# Antibody mutants against a Bacteroidota Aha1 family protein

The target is an Activator of Hsp90 ATPase 1 (Aha1) family protein from Bacteroidota. Its site spans strands, loops and a helical stretch, mixing aromatic and charged side chains.

Target sequence: MVFSVINCNLSIRGNYMKLVEISAKINAPIEKVWKFWNDTEHVKKWNKASPNWHTPHAENDLRENGGFNIIMEAKDKSFSFDFSGRYTKVICQKEIAFTLGDQRKVDIIFNDKGDHIEIIETFEAEQENPIEMQQKGWQSILNNFKKYVESH

Starting antibody Fv: VH: QVQLVQSGAEVKKPGSSVKVSCKASGGTSAQIQDSWVRQAPGQGLEYLGYIDPKHLTSRYNQKFKGRVTITADKSTSTAYMELSSLRSEDTAVYYCARYLIQFFLPPPFKYWGQGTMVTVSS VL: DVVMTQSPLSLPVTLGQPASISCRSSQSLAFGDFFQDLYWFQQRPGQSPRRLIYKASYRDSGVPDRFSGSGSGTDFTLKISRVEAEDVGVYYCMQAKSAPFTFGQGTKLEIK

Co-folded model of the target and the binder:
């Protein structure tokens, strides 16, 4: 069973969410991957799923209990999204964890395999949209990060 | 479970303005964009524009350039659409529609208000 | 603007029979190879529109499984496998690939 679609909610309180996993293999050294992931000038360039979007604003206080704020916007301005959260764990070049504004948890592992970096993101799914749609959306941004890092 | 409640029907004279409100309740933990769509009697649906109530940023269909203004009040979870220089062809039901922005690629128009009939009598 | 063209504009159907509505766009609605930025709405008499299908093929929660969407690029279809009395109303397709968002003319489904 693929971990990316697992129902972990056994509570009638409804506080547990399904965990979704995405991943990518990045052909770049860990120092570059870590820098490009977290540096706001790089974030503004890669944090989009398609050429029709841009990221006009990014702030990132990369420390435990620090906050981040990334504004994503369609170029025709039909949609705008504030991707914000607060870090719960920051282990340099190994792991980032945070909670989003709706308290959903995200965990990002950077595995250094020597000849490439494997990034594994695990996030709690929101309950308004299908799991497969959420997985595709998160994966598309991760794929754009891969393309960006490997071409710069 | 977002509910959208709009202000009541209005009868207006040509050349005047109308301001329709849309108040949201429920489902407030996620980002919400308010969009406006109208429907003339016996006609199809037409997009007017939207506002992001968090950043108070508005965008409009250029067909209505200069005549439509969309605003919001964060403290009351209410958005407003004002249409000025009214003409008889502006007679329509005006809907607010929202969607929850849980991710950057949201499917639009999940939630709809009940509609507000605006009649422009010549 | 992207032009959305529906056919038929009027669709009388016998209860229990299938119905099919076509929607054609003037430009491709593909978002890469991930999804199609096409949506279907139902408007029952006297009611606000209701989203049925998003991204061409995904049913919203609470939408009966007799409704299905398909298509890609510029050609899309909404199907109802067995029409019920509650399905009477007007059906609209809409594109969200580029602003302004535009709707088809509507297809009025009636029970004959």
């Amino acid at each position: 069973m693929v971990f990316s679609v697992i129902n972990c909610n056994l509570s009638i309180r409804g506080n547990y969410m399904k965990l979704v996993e995405i991943s990518a293999k990045i052909n770049a050294p860990i120092e570059k991957v870590w820098k490009f992931w977290n540096d706001t000038e790089h974030v503004k360039k890669w944090n989009k799923a398609s050429p029709n979007w841009h990221t006009p604003h990014a702030e990132n206080d990369l420390r435990e209990n620090g906050g981040f704020n990334i504004i994503m916007e369609a170029k025709d301005k039909s949609f705008s999204f504030d991707f914000s959260g607060r870090y719960t764990k920051v282990i340099c070049q190994k792991e980032i964890a945070f909670t989003l504004g709706d308290q959903r948890k995200v965990d990002i592992i950077f595995n250094d395999k020597g000849d490439h970096i494997e990034i594994i993101e695990t996030f709690e799914a929101e309950q308004e949209n299908p799991i497969e749609m959420q997985q595709k959306g998160w994966q598309s941004i991760l794929n754009n990060f891969k393309k960006y890092v490997e071409s710069h | 479970q977002v509910q959208l409640v709009q202000s009541g029907a209005e009868v207006k004279k040509p050349g005047s303005s109308v301001k329709v409100s849309c108040k949201a309740s429920g489902g407030t933990s996620a980002q919400i964009q308010d969009s406006w769509v109208r429907q003339a009697p016996g006609q199809g649906l037409e997009y007017l524009g939207y506002i992001d109530p968090k950043h108070l940023t508005s965008r409009y269909n250029q067909k209505f350039k200069g005549r439509v203004t969309i605003t919001a009040d964060k403290s009351t979870s209410t958005a407003y659409m004002e249409l000025s220089s009214l003409r008889s062809e502006d007679t329509a039901v005006y809907y607010c529609a929202r969607y929850l922005i849980q991710f950057f690629l949201p499917p639009p128009f999940k939630y709809w208000g009940q509609g507000t009939m605006v009649t422009v009598s010549s | 603007d992207v032009v959305m063209t529906q056919s038929p504009l009027s669709l009388p159907v016998t209860l229990g029979q299938p119905a099919s509505i076509s929607c054609r766009s003037s430009q491709s609605l593909a978002f890469g190879d991930f999804f199609q930025d096409l949506y279907w709405f139902q408007q029952r008499p006297g009611q606000s529109p209701r989203r049925l299908i998003y991204k061409a093929s995904y049913r919203d929660s609470g939408v009966p499984d007799r409704f299905s969407g398909s298509g890609s690029g510029t050609d899309f279809t909404l199907k109802i496998s067995r029409v019920e009395a509650e399905d009477v109303g007007v059906y609209y397709c809409m594109q969200a690939k580029s602003a302004p968002f535009t709707f088809g003319q509507g297809t009025k489904l009636e029970i004959k």

All structures and binding outcomes here come from computation, not experiment. Numbering runs sequentially along each chain. Binder residues are marked heavy or light, and the rest belong to the target. Each mutant is compared with the parent, the best design so far.

## Heavy-chain loops

Heavy Q31H replaces a CDR-H1 glutamine that lies against target Phe81 and Asp82 and hydrogen-bonds to the Asp82 backbone. Computed against the parent, the mutation is negative for binding. The mutant has no reliable pose, but the rigid ring may be unable to reproduce glutamine's hydrogen bond.

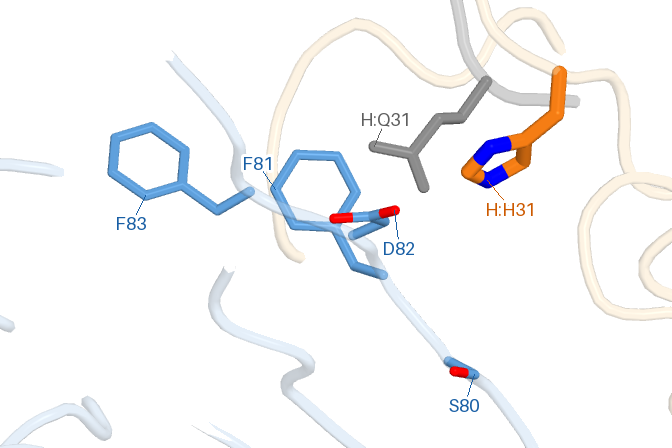
Heavy Q31H near target Phe81 and Asp82, with the old side chain gray, the new one orange and target residues blue. Only one of the repeated predictions is pictured each time, with dashes for its possible hydrogen bonds; a bond that most other predictions lack is treated as absent in the text.

Heavy F103L changes a CDR-H3 ring resting on target Gly137 and Trp138. Bearing this mutation, the binder is predicted to bind about as strongly, and the parent stays. Leucine meets Glu126 and Glu128 instead, while heavy Phe104 leaves Trp53. A sizeable aliphatic side chain seems tolerable here.

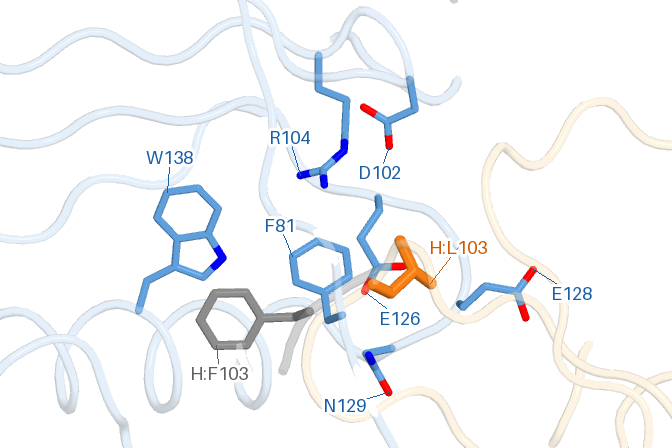
Heavy F103L with target Glu126, Glu128 and Trp138.

Heavy R59S removes a CDR-H2 arginine that touches target Lys77 despite their shared positive charge. By prediction, this mutant should bind less tightly than the parent. Its placement is uncertain, though arginine's packing may be worth more than relief from repulsion.

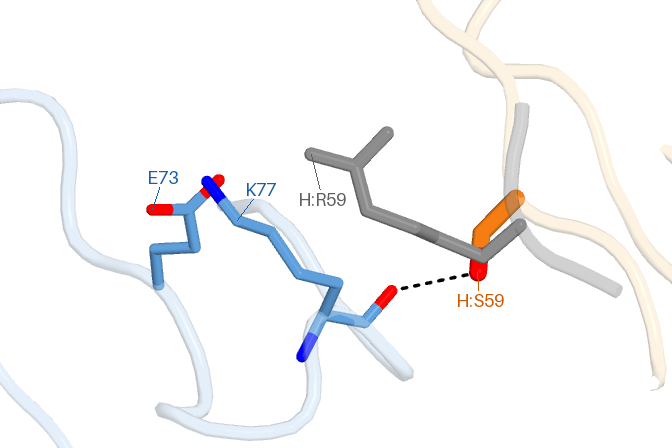
Heavy R59S beside target Glu73 and Lys77.

Consider heavy Q31M, again replacing the glutamine that contacts target Phe81 and Asp82. It hurts predicted binding. No dependable complex emerges, perhaps because methionine offers similar length without the hydrogen-bonding amide.

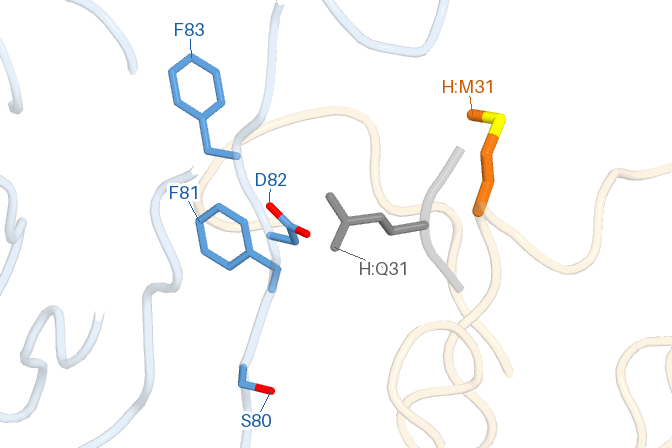
Heavy Q31M alongside target Ser80 through Phe83.

Heavy P106A replaces a CDR-H3 proline lying against target Phe79. The mutant shows essentially unchanged computed binding and is not kept. Alanine makes no lasting contact, heavy Leu100 leaves Glu128, and heavy Phe103 leaves Gly137. These contacts appear dispensable in this parent.

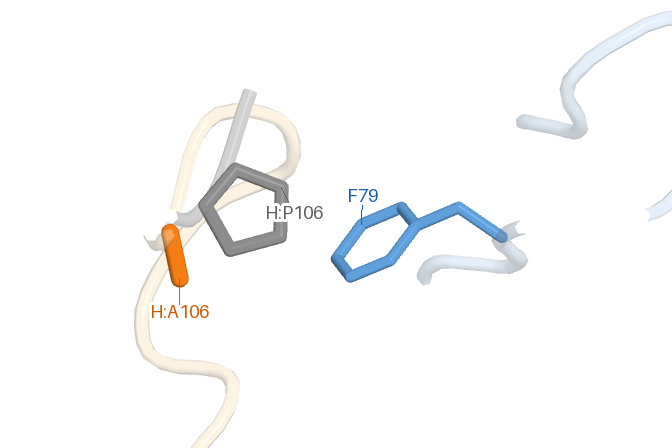
Heavy P106A and target Phe79.

Heavy F103H puts a polar ring in place of the phenylalanine on target Gly137 and Trp138. Its modelled affinity is lower than the parent's. The new contacts cannot be assigned with confidence, but the tolerance for leucine suggests that hydrophobicity matters more than aromaticity.

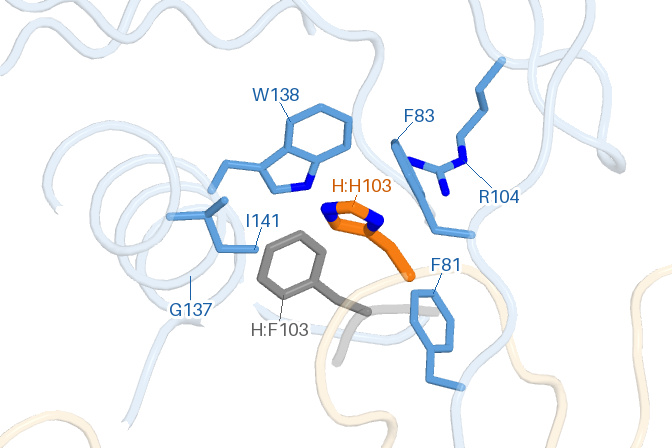
Heavy F103H among target Phe81, Gly137, Trp138 and Ile141.

Heavy L100G strips away a CDR-H3 side chain that touches target Glu128. Against the parent, the computed effect on binding is negative. No trustworthy pose results. Since heavy P106A loses the same contact harmlessly, the cost may come from a floppier or less well supported loop.

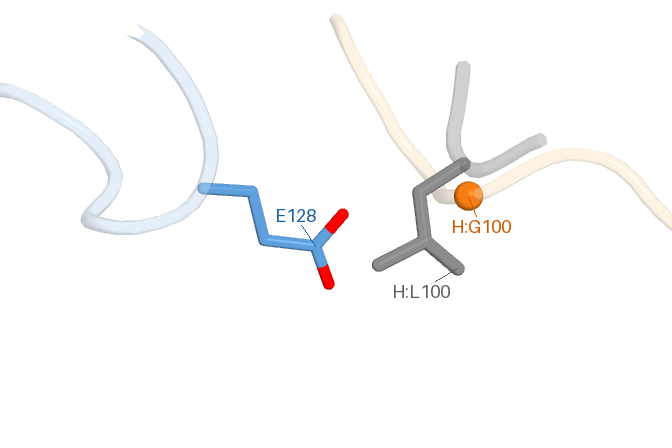
Heavy L100G next to target Glu128.

Heavy Y99T shrinks a residue at the base of CDR-H3 that contacts target Phe79. With this mutation, the binder is predicted to bind far more strongly, and it becomes the parent. Threonine still reaches Phe79, and light Phe35 gains contact with Lys136. The smaller side chain may let nearby loops settle, although the contacts alone do not explain so large a gain.

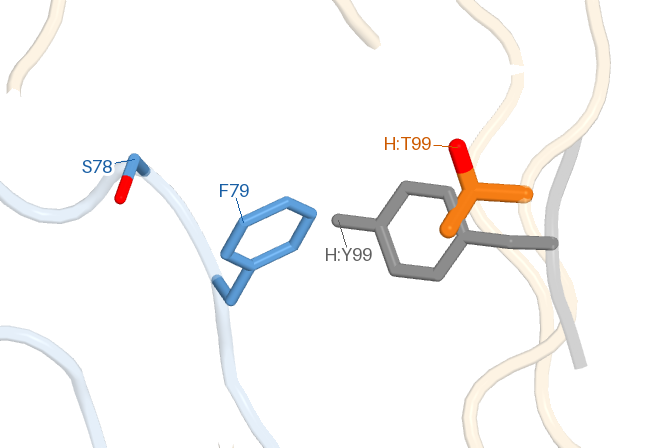
Heavy Y99T near target Ser78 and Phe79.

## The light-chain rim

Light Y58R replaces a CDR-L2 tyrosine that now rests on target Pro130. The mutant is expected to bind less tightly than the parent. Arginine keeps that contact and forms a salt bridge with Glu132. However, light Phe35 leaves Met133 and Lys136, and heavy Gln33 loses its hydrogen bond to the Ser78 backbone. These losses probably outweigh the new charge pair.

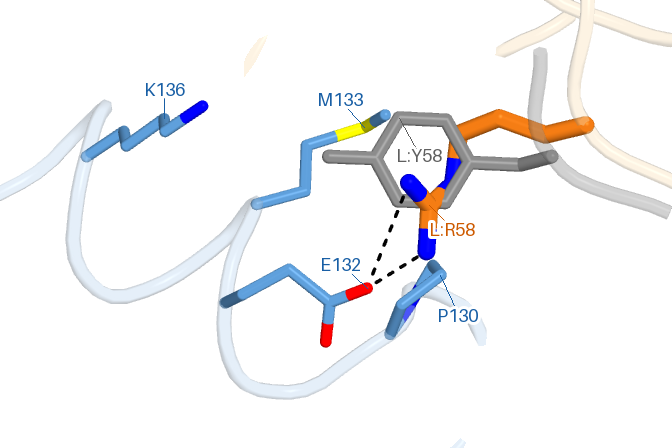
Light Y58R with target Pro130, Glu132, Met133 and Lys136.

Take light S98R, at a CDR-L3 serine that only grazes target Asp76. It leaves predicted binding about the same, so the parent stands. Arginine also just brushes Asp76, suggesting that a nearby opposite charge adds little without the geometry for a salt bridge.

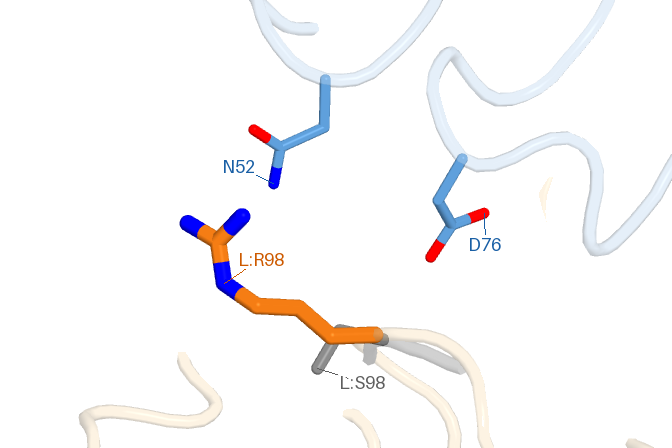
Light S98R near target Asn52 and Asp76.

## Around target Phe81

Heavy Q31R puts a positive charge in place of the glutamine that touches target Phe81 and bonds to the Asp82 backbone. The mutant shows reduced binding in the prediction. Arginine touches Asp82 but loses both Phe81 and the hydrogen bond. Heavy His55 gains contact with Asp82 and light Tyr58 with Met133, while heavy Gln33, heavy Pro107 and light Phe35 let go of Ser78, Met133 and Lys136, respectively. Together with the histidine and methionine mutants, this points to a specific fit for glutamine's amide.

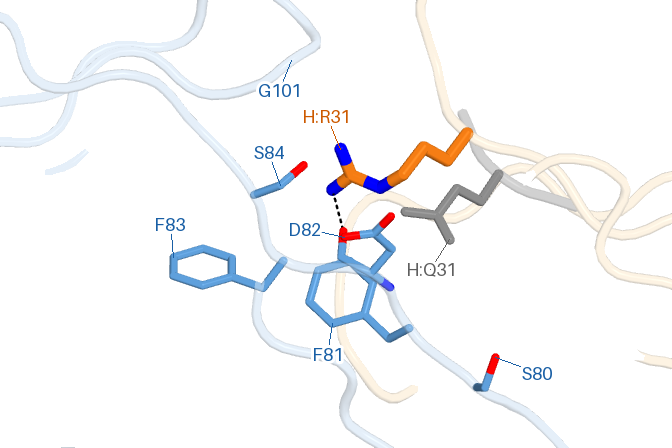
Heavy Q31R beside target Phe81, Asp82 and Phe83.

Heavy F103V shortens the residue now lying on target Gly137, Trp138 and Ile141. Compared with the parent's, its computed affinity is lower. Valine sits instead against polar Glu126, Asn129 and Gln134. Light Tyr58 picks up Glu132, but heavy Gln31 loses Phe81, heavy Phe104 loses Met72, and heavy Gln33 loses its bond to Ser78. Unlike leucine, valine may be too small to stand in for the ring, though the two are tested in different parents.

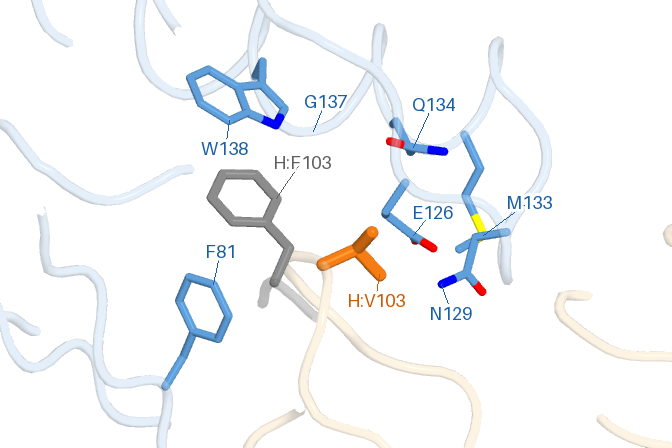
Heavy F103V with target Glu126, Asn129, Gln134 and Trp138.

## The target's Asp76 and Glu128 loops

Light A99L enlarges a CDR-L3 alanine that touches target Asp76 and hydrogen-bonds to it through the binder's backbone. Computed against the parent, the mutation is positive for binding and is carried forward. Leucine preserves the bond and shifts its packing to Ser78, while heavy Tyr50 stops leaning on Lys77. The longer side chain probably fills the space beside this loop better.

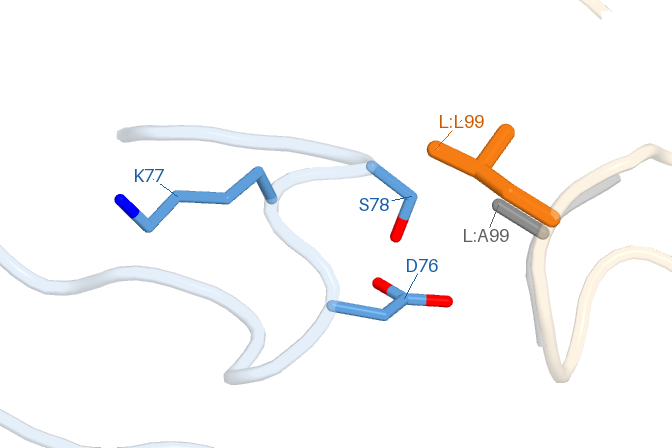
Light A99L along target Asp76, Lys77 and Ser78.

Heavy P107S replaces a CDR-H3 proline in only marginal contact with target Asn129. Bearing serine, the binder is predicted to bind more strongly, and the mutation is kept. Serine nestles against Glu128 and hydrogen-bonds to it. Heavy Ile101 gains Phe79, and heavy Phe103 gains Met72 and Phe83. Meanwhile heavy Gln102 leaves Glu128, heavy Phe104 leaves Met72, and heavy Pro106 leaves Trp53. Both the new bond and the repacked loop may contribute.

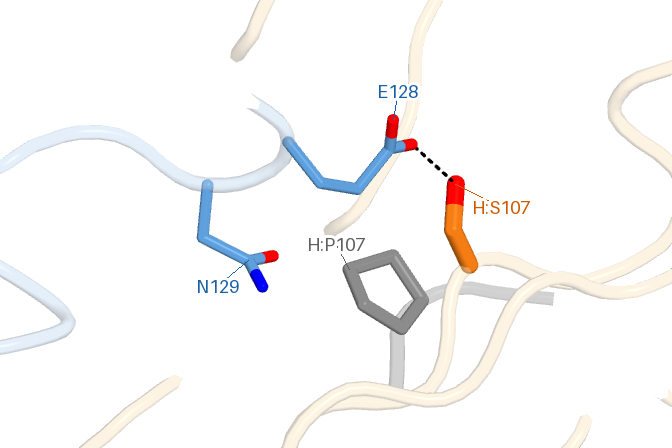
Heavy P107S beside target Glu128 and Asn129.

## The whole interface

The best design combines heavy Y99T, light A99L and heavy P107S. Its interface is confidently modelled, and its predicted binding is far better than that of the starting design.

Final sequence: VH: QVQLVQSGAEVKKPGSSVKVSCKASGGTSAQIQDSWVRQAPGQGLEYLGYIDPKHLTSRYNQKFKGRVTITADKSTSTAYMELSSLRSEDTAVYYCARTLIQFFLPSPFKYWGQGTMVTVSS VL: DVVMTQSPLSLPVTLGQPASISCRSSQSLAFGDFFQDLYWFQQRPGQSPRRLIYKASYRDSGVPDRFSGSGSGTDFTLKISRVEAEDVGVYYCMQAKSLPFTFGQGTKLEIK

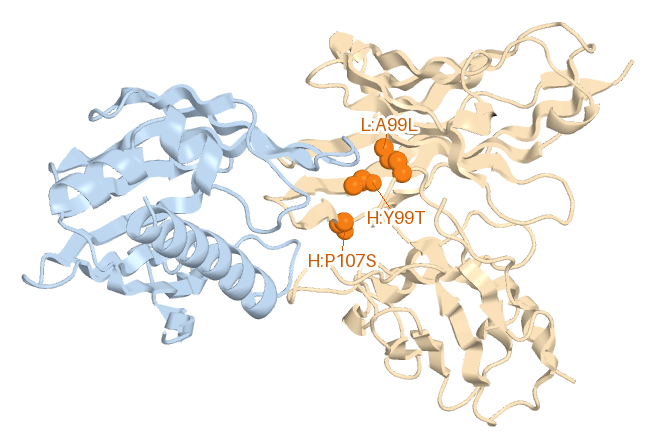
The final complex, with the target pale blue, the binder pale orange and side chains that differ from the start as orange spheres.

The predictions favor a hydrophobic CDR-H3 core, with heavy Ile101, heavy Phe103 and heavy Phe104 covering target Trp53, Phe79, Phe81, Trp138 and Ile141. Heavy position 103 prefers a large nonpolar side chain, either phenylalanine or leucine, whereas heavy position 99 does much better with compact threonine than with tyrosine.

Around that core, they favor glutamine at heavy 31 for the Asp82 backbone, serine at heavy 107 for Glu128, and leucine at light 99 beside Ser78. They also favor keeping heavy Arg59, heavy Leu100 and light Tyr58. They argue against histidine or valine at heavy 103, glycine at heavy 100, and adding arginine merely because an acidic target residue lies nearby.